Researcher: The target is a DUF7878 domain-containing protein from Enterobacteriaceae, possibly just one domain of it: MERIPGKCEMIIHYKNLSLGALSEGPQLLAEVEGELIISIRGESIFSEKGILLLEFAKEVSSWLSSDNDVFLYESMDFEDSPIIFFQKQPNGLWLIGSAWDRKTYPDIMSDVLKEACKSFINELVDDLKSYGLDCKCYLQSL

The starting design is a 65-residue minibinder: NSFLDRMIAILKQQIDDLIDEINREKGSLSPGELDAKLNQLMGLYYAEREVEREAAREAAEAARQ

Where do they meet?

Modeller: On binder helix 1, Ile19 and Ile22 rest against target Pro26. On helix 2, Leu38, Leu41, Met42 and Tyr45 cover a patch that includes target Pro26, Leu29, Ala30 and Tyr138. Polar contacts flank it: binder Asp35 and Asn39 engage target Lys58, while binder Arg49 and Arg53 pair with target Asp77. All structures and binding outcomes here are computed predictions, not measurements.

Researcher: With that design as the baseline, does P31M/L38Y/M42I sacrifice binding strength?

Modeller: Yes, predicted binding falls sharply. Binder Leu38 and Met42 normally share target Leu29, while binder Pro31 only grazes the target. The variant has no reliable placement. A bulky ring and a branched isoleucine may fit the patch poorly, but their effects cannot be separated.

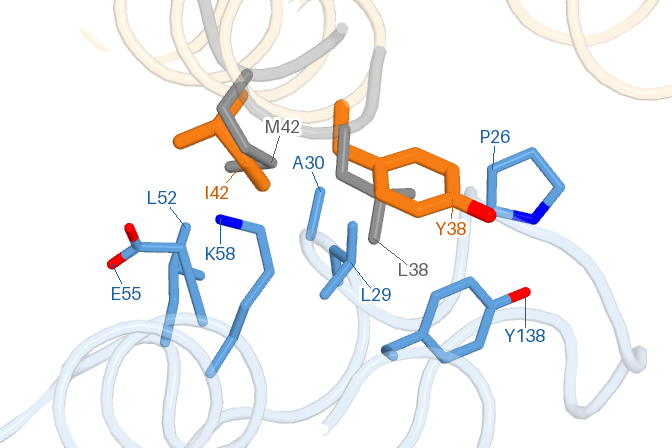
L38Y/M42I near target Leu29, Glu55, Lys58 and Tyr138, with old side chains gray, new ones orange and target residues blue. Throughout, dashed lines are the polar contacts of just the one model drawn; some don't hold up in repeat predictions, and the text doesn't count them.

Researcher: Would K26L/Y46F bind more weakly than the baseline, or more strongly?

Modeller: More strongly, the prediction says, and it becomes the baseline. Binder Phe46 keeps tyrosine's packing against target Met76 but gives up its contact with target Glu55, including a hydrogen bond. Binder position 26 stays peripheral. Hydrogen bonds also appear from binder Pro31's backbone to target Gln140 and from binder Arg53 to target Met76's backbone. Neither mutation can take sole credit.

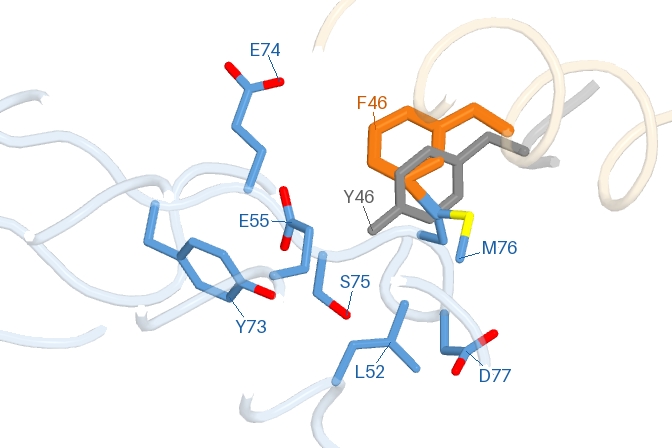
Y46F beside target Glu55 and Met76.

Researcher: True or false: N23W/Y45F/F46I strengthens binding.

Modeller: False; predicted binding is far weaker, with no dependable bound arrangement. In the baseline, binder Asn23 skims target Pro26, and the binder's rings at 45 and 46 cover target Ala30 and Met76. Tryptophan could crowd the edge, or the other changes could disturb that packing.

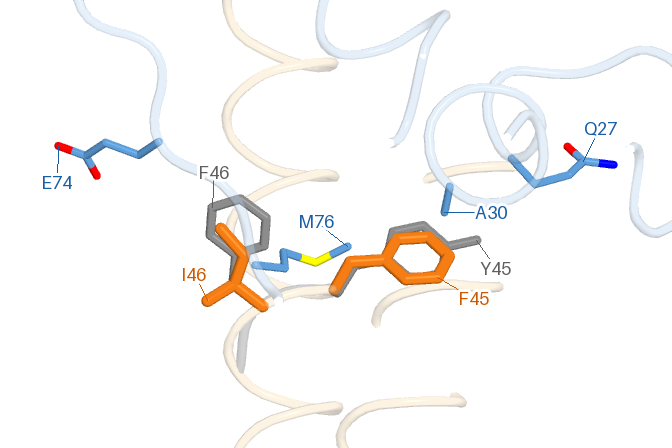
Y45F/F46I laid onto the earlier pose, near target Gln27, Ala30 and Met76.

Researcher: True or false: D16E/Y45N/F46K would cost some binding.

Modeller: False; it gains predicted binding, and all three mutations carry forward. Binder Asn45 retains contact with target Ala30, reaches target Met76 and hydrogen-bonds to target Gln27. Binder Lys46 lies against that methionine as phenylalanine does, presumably using its hydrocarbon stem. Binder position 16 has no lasting contact either way. Neighbouring contacts shift too, so the source of the gain is unclear.

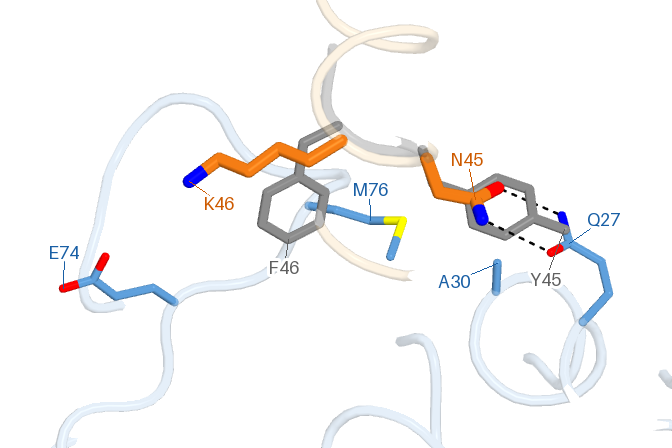
Y45N/F46K with target Gln27, Ala30 and Met76.

Researcher: Does I19V/L41Q give up binding strength?

Modeller: Yes, the computed loss is large, and the binder cannot be placed with confidence. Binder Ile19 and Leu41 both contact target Pro26 in the baseline. Shortening one and making the other polar probably weakens the nonpolar cover over that ring.

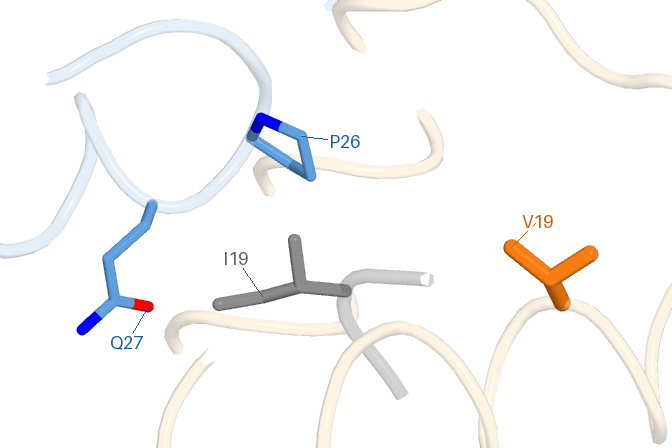
I19V laid onto the earlier pose, beside target Pro26 and Gln27.

Researcher: Would L41V/R49A bind more weakly or more strongly?

Modeller: Much more weakly, by prediction, and without a convincing pose. Valine shortens the binder's reach toward target Pro26. Alanine cannot reproduce binder Arg49's salt bridge to target Asp77 or its hydrogen bond to target Ala30's backbone. Either loss could matter.

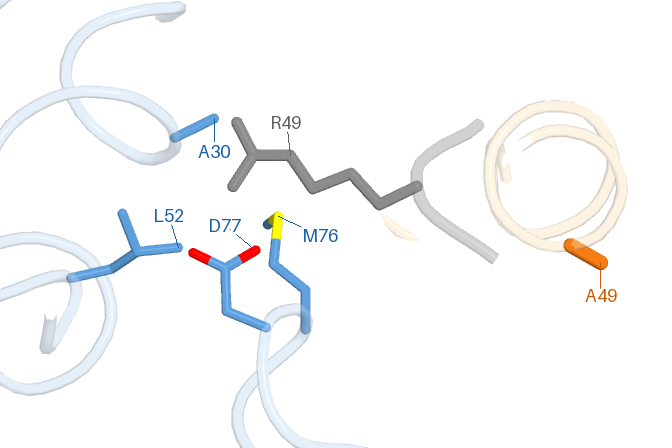
R49A laid onto the earlier pose, near target Ala30, Met76 and Asp77.

Researcher: True or false: M42Y alone strengthens binding.

Modeller: False; modelled binding gets far weaker, and no reliable pose emerges. Binder Met42 fits among target Leu29, Glu55 and Met76. Methionine is slender and flexible, so a rigid aromatic ring probably cannot follow the same path.

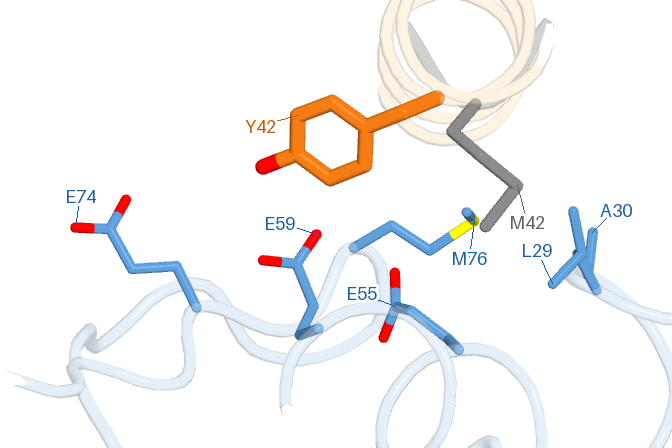
M42Y laid onto the earlier pose, among target Leu29, Glu55 and Met76.

Researcher: True or false: D35N would cost some binding.

Modeller: False; predicted binding is retained, and the baseline keeps Asp35. The binder's salt bridge to target Lys58 becomes a hydrogen bond, while its bond to target Gln140 survives. A neutral polar partner appears sufficient here.

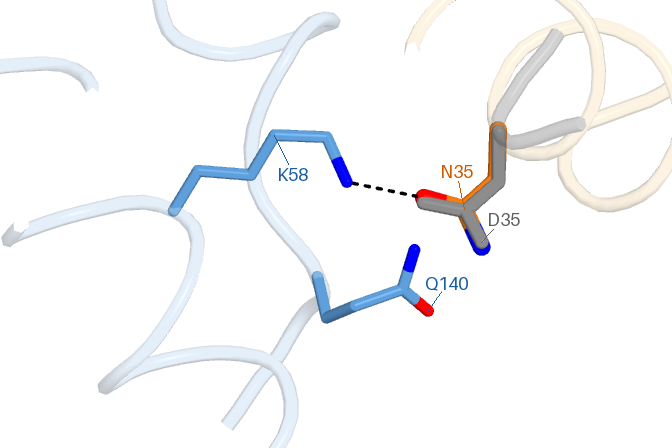
D35N with target Lys58 and Gln140.

Researcher: Does R57E sacrifice binding strength?

Modeller: Yes, predicted strength drops. Binder Arg57 forms a salt bridge with target Glu79, whereas glutamate finds no steady partner. Binder Arg53 also loses its hydrogen bond to the target backbone. A negative charge is probably unwelcome beside this acidic target loop.

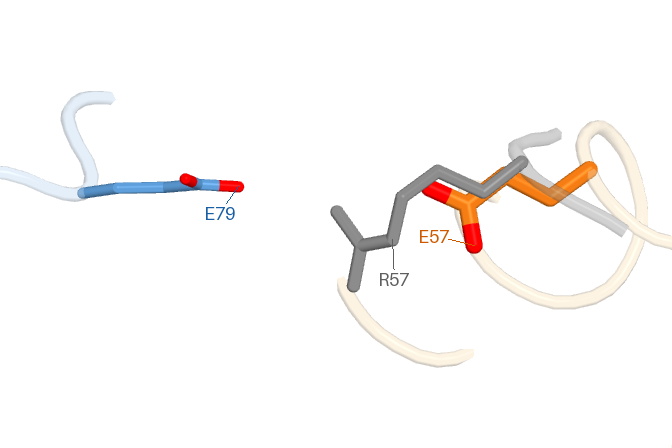
R57E and target Glu79.

Researcher: Would L41Y be weaker or stronger than the baseline?

Modeller: Far weaker is the prediction, with no trustworthy placement. This round isolates binder Leu41, which rests on target Pro26. Tyrosine may be too large there. Alongside the less conclusive glutamine and valine variants, it suggests that both leucine's shape and its nonpolar character matter.

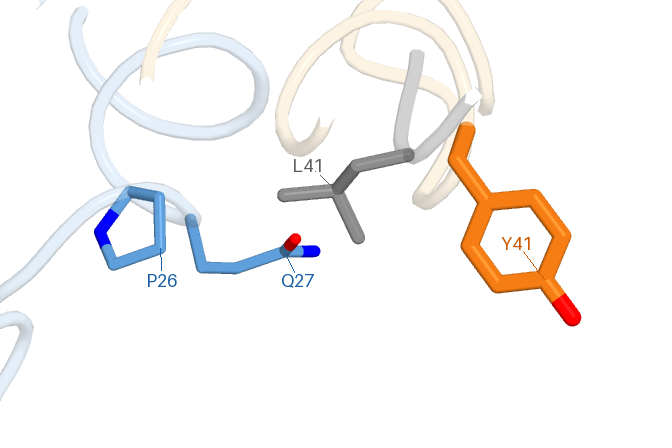
L41Y laid onto the earlier pose, beside target Pro26 and Gln27.

Researcher: True or false: the reversion N45Y strengthens binding.

Modeller: True, predicted binding improves, making this the baseline. Binder Tyr45 gives up the hydrogen bond to target Gln27 but still contacts target Ala30 and Met76, which its broad ring may cover better. The earlier gain from D16E/Y45N/F46K may therefore have come despite the asparagine.

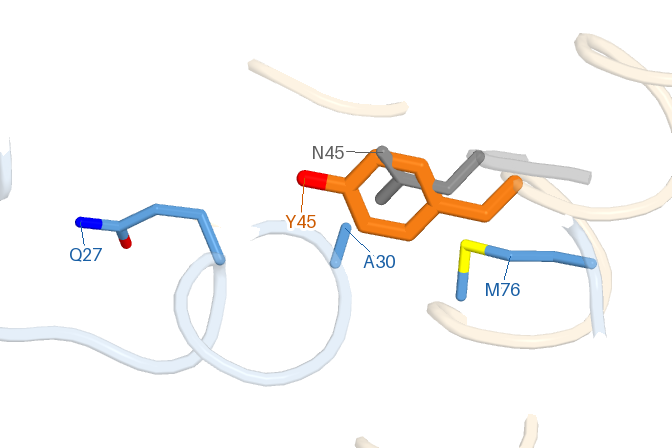
N45Y near target Gln27, Ala30 and Met76.

Researcher: True or false: K46L/R53I/R57L would cost some binding.

Modeller: True, much of the predicted binding is lost, and the pose becomes uncertain. In the baseline, binder Lys46 touches target Met76, binder Arg53 bonds to that residue's backbone, and binder Arg57 pairs with target Glu79. The nonpolar replacements remove three positive charges near an acidic loop, a plausible cause.

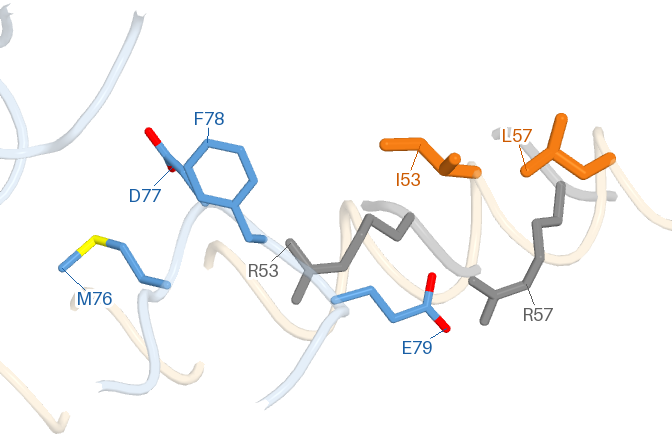
R53I/R57L laid onto the earlier pose, along target Met76, Asp77, Phe78 and Glu79.

Researcher: Does R49L/R53K sacrifice strength?

Modeller: Yes, heavily, according to the prediction. Binder Leu49 loses the salt bridge to target Asp77 and only brushes the loop. Binder Lys53 stays positive but holds neither of arginine's contacts, with target Met76 and Glu79. Arginine's reach and hydrogen-bonding geometry may matter beyond its charge, though the mutations come together.

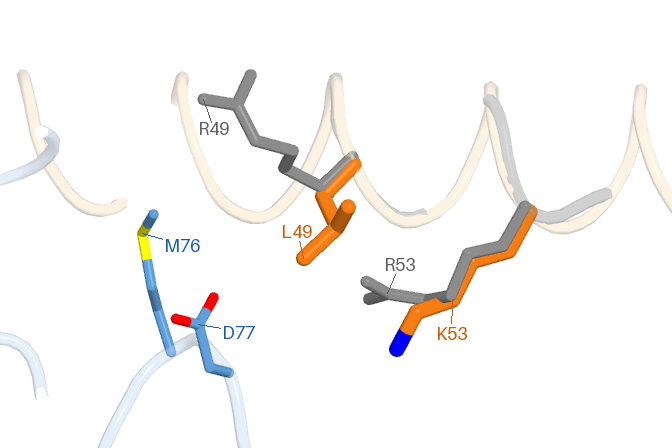
R49L/R53K near target Met76 and Asp77, with the old binder laid onto the new pose.

Researcher: Would L26K/M42Q/R53F bind more weakly or more strongly?

Modeller: It is expected to bind far more weakly. Yet hydrogen bonds appear: binder Lys26 bonds to target Tyr138, and binder Gln42 to target Glu55, Lys58 and Glu59. Against that, methionine's packing with target Leu29 disappears, and binder Phe53 touches target Glu79 without arginine's backbone bond. New polar contacts must repay the cost of shedding water, and may not offset those losses.

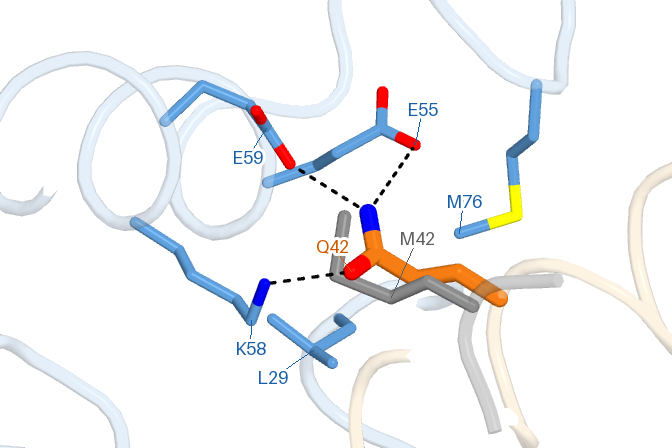
M42Q among target Leu29, Glu55, Lys58 and Glu59.

Researcher: True or false: I22V/Y45L/R53G improves binding.

Modeller: False; computed binding weakens greatly. Binder Val22 still reaches target Pro26, but binder Leu45 keeps only target Met76, losing target Ala30. Binder Gly53 has no side chain to hold the loop and may also loosen its own helix.

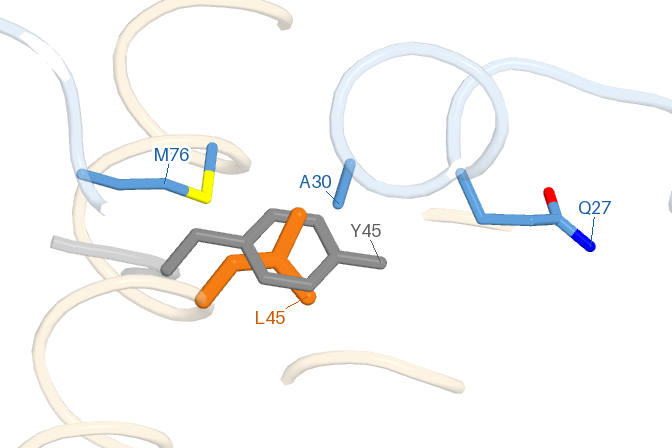
Y45L with target Gln27, Ala30 and Met76.

Researcher: True or false: D35N would cost binding on the present baseline.

Modeller: False; predicted binding is again about equal, and binder Asp35 stays. This time asparagine hydrogen-bonds to target Lys58 but loses target Gln140, suggesting that neither the latter bond nor the negative charge is essential.

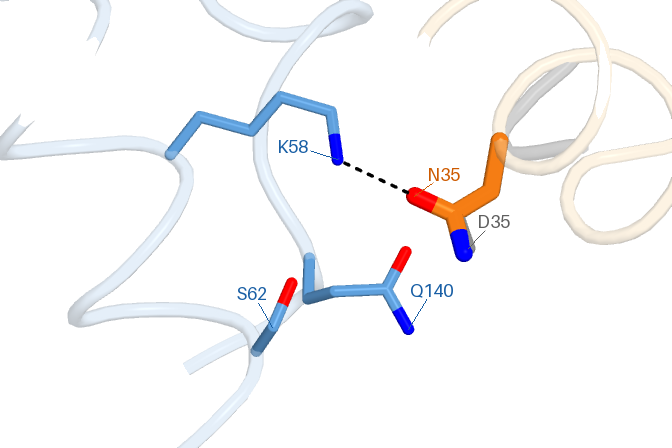
D35N near target Lys58, Ser62 and Gln140.

Researcher: Does I19A/L34T/R49F sacrifice binding strength?

Modeller: Yes, modelled binding is weaker. Binder Ala19 preserves contact with target Pro26 and Gln27, while binder Thr34 retains little of leucine's contact with target Cys137. Binder Phe49 lies against target Met76 and Asp77 but cannot form the salt bridge, which may contribute to the decline.

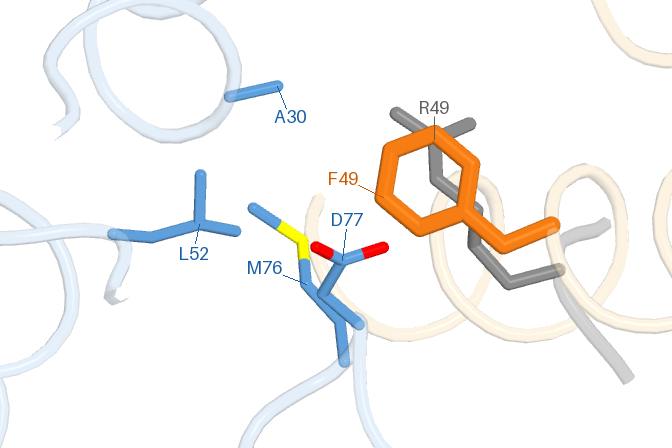
R49F beside target Ala30, Met76 and Asp77.

Researcher: Would L34F/Y45H be weaker or stronger?

Modeller: Far weaker, by prediction. Binder Phe34 keeps target Cys137 and adds target Tyr138, and binder His45 has the same partners as tyrosine. Binder Met42 loses contact with target Glu59, but the contacts do not explain so large a drop.

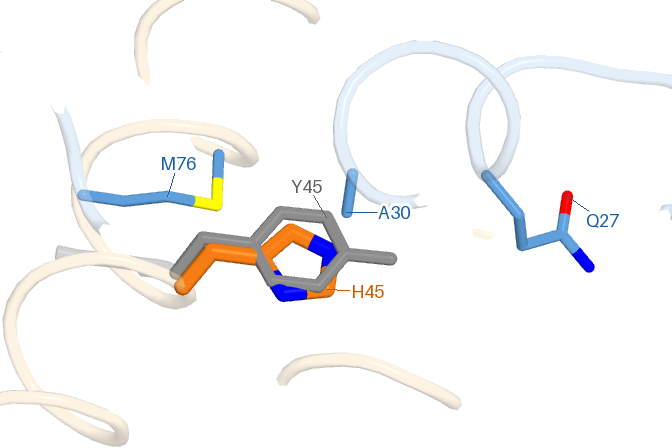
Y45H with target Gln27, Ala30 and Met76.

Researcher: Which design is best overall?

Modeller: The baseline from the N45Y round, predicted to bind far better than the start and with a confidently modelled interface. Its net mutations are D16E/K26L/Y46K: NSFLDRMIAILKQQIEDLIDEINRELGSLSPGELDAKLNQLMGLYKAEREVEREAAREAAEAARQ

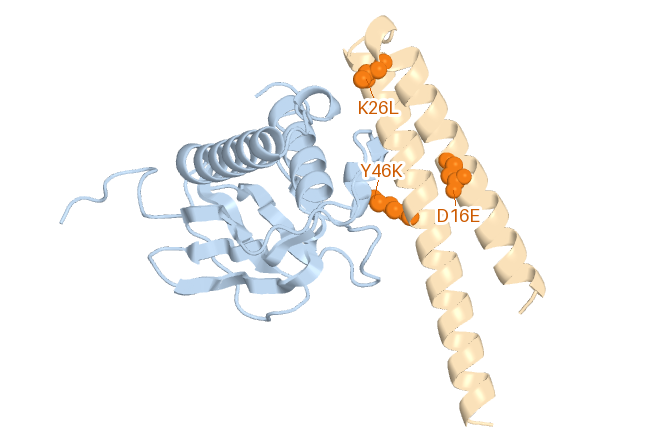
The final complex, with the target pale blue, the binder pale orange and side chains that differ from the start as orange spheres.

Researcher: What does this target want from a binder?

Modeller: The predictions favor a closely fitted nonpolar centre: binder Ile19, Ile22 and Leu41 around target Pro26, binder Leu34 and Leu38 against target Cys137 and Tyr138, and a flexible binder Met42 reaching target Leu29. At binder position 45 they favor tyrosine over asparagine for covering target Ala30 and Met76. Single mutations support the choices at 41, 42 and 45; the others are less certain.

Beside target Lys58, binder Asn39 supplies a hydrogen bond, and binder position 35 accepts aspartate or asparagine. Along the target loop from Met76 to Glu79, the predictions favor binder arginines at 49, 53 and 57, though only 57 is changed alone. They argue against an acid at 57, tyrosine at 41 or 42, and trading central packing for extra hydrogen bonds.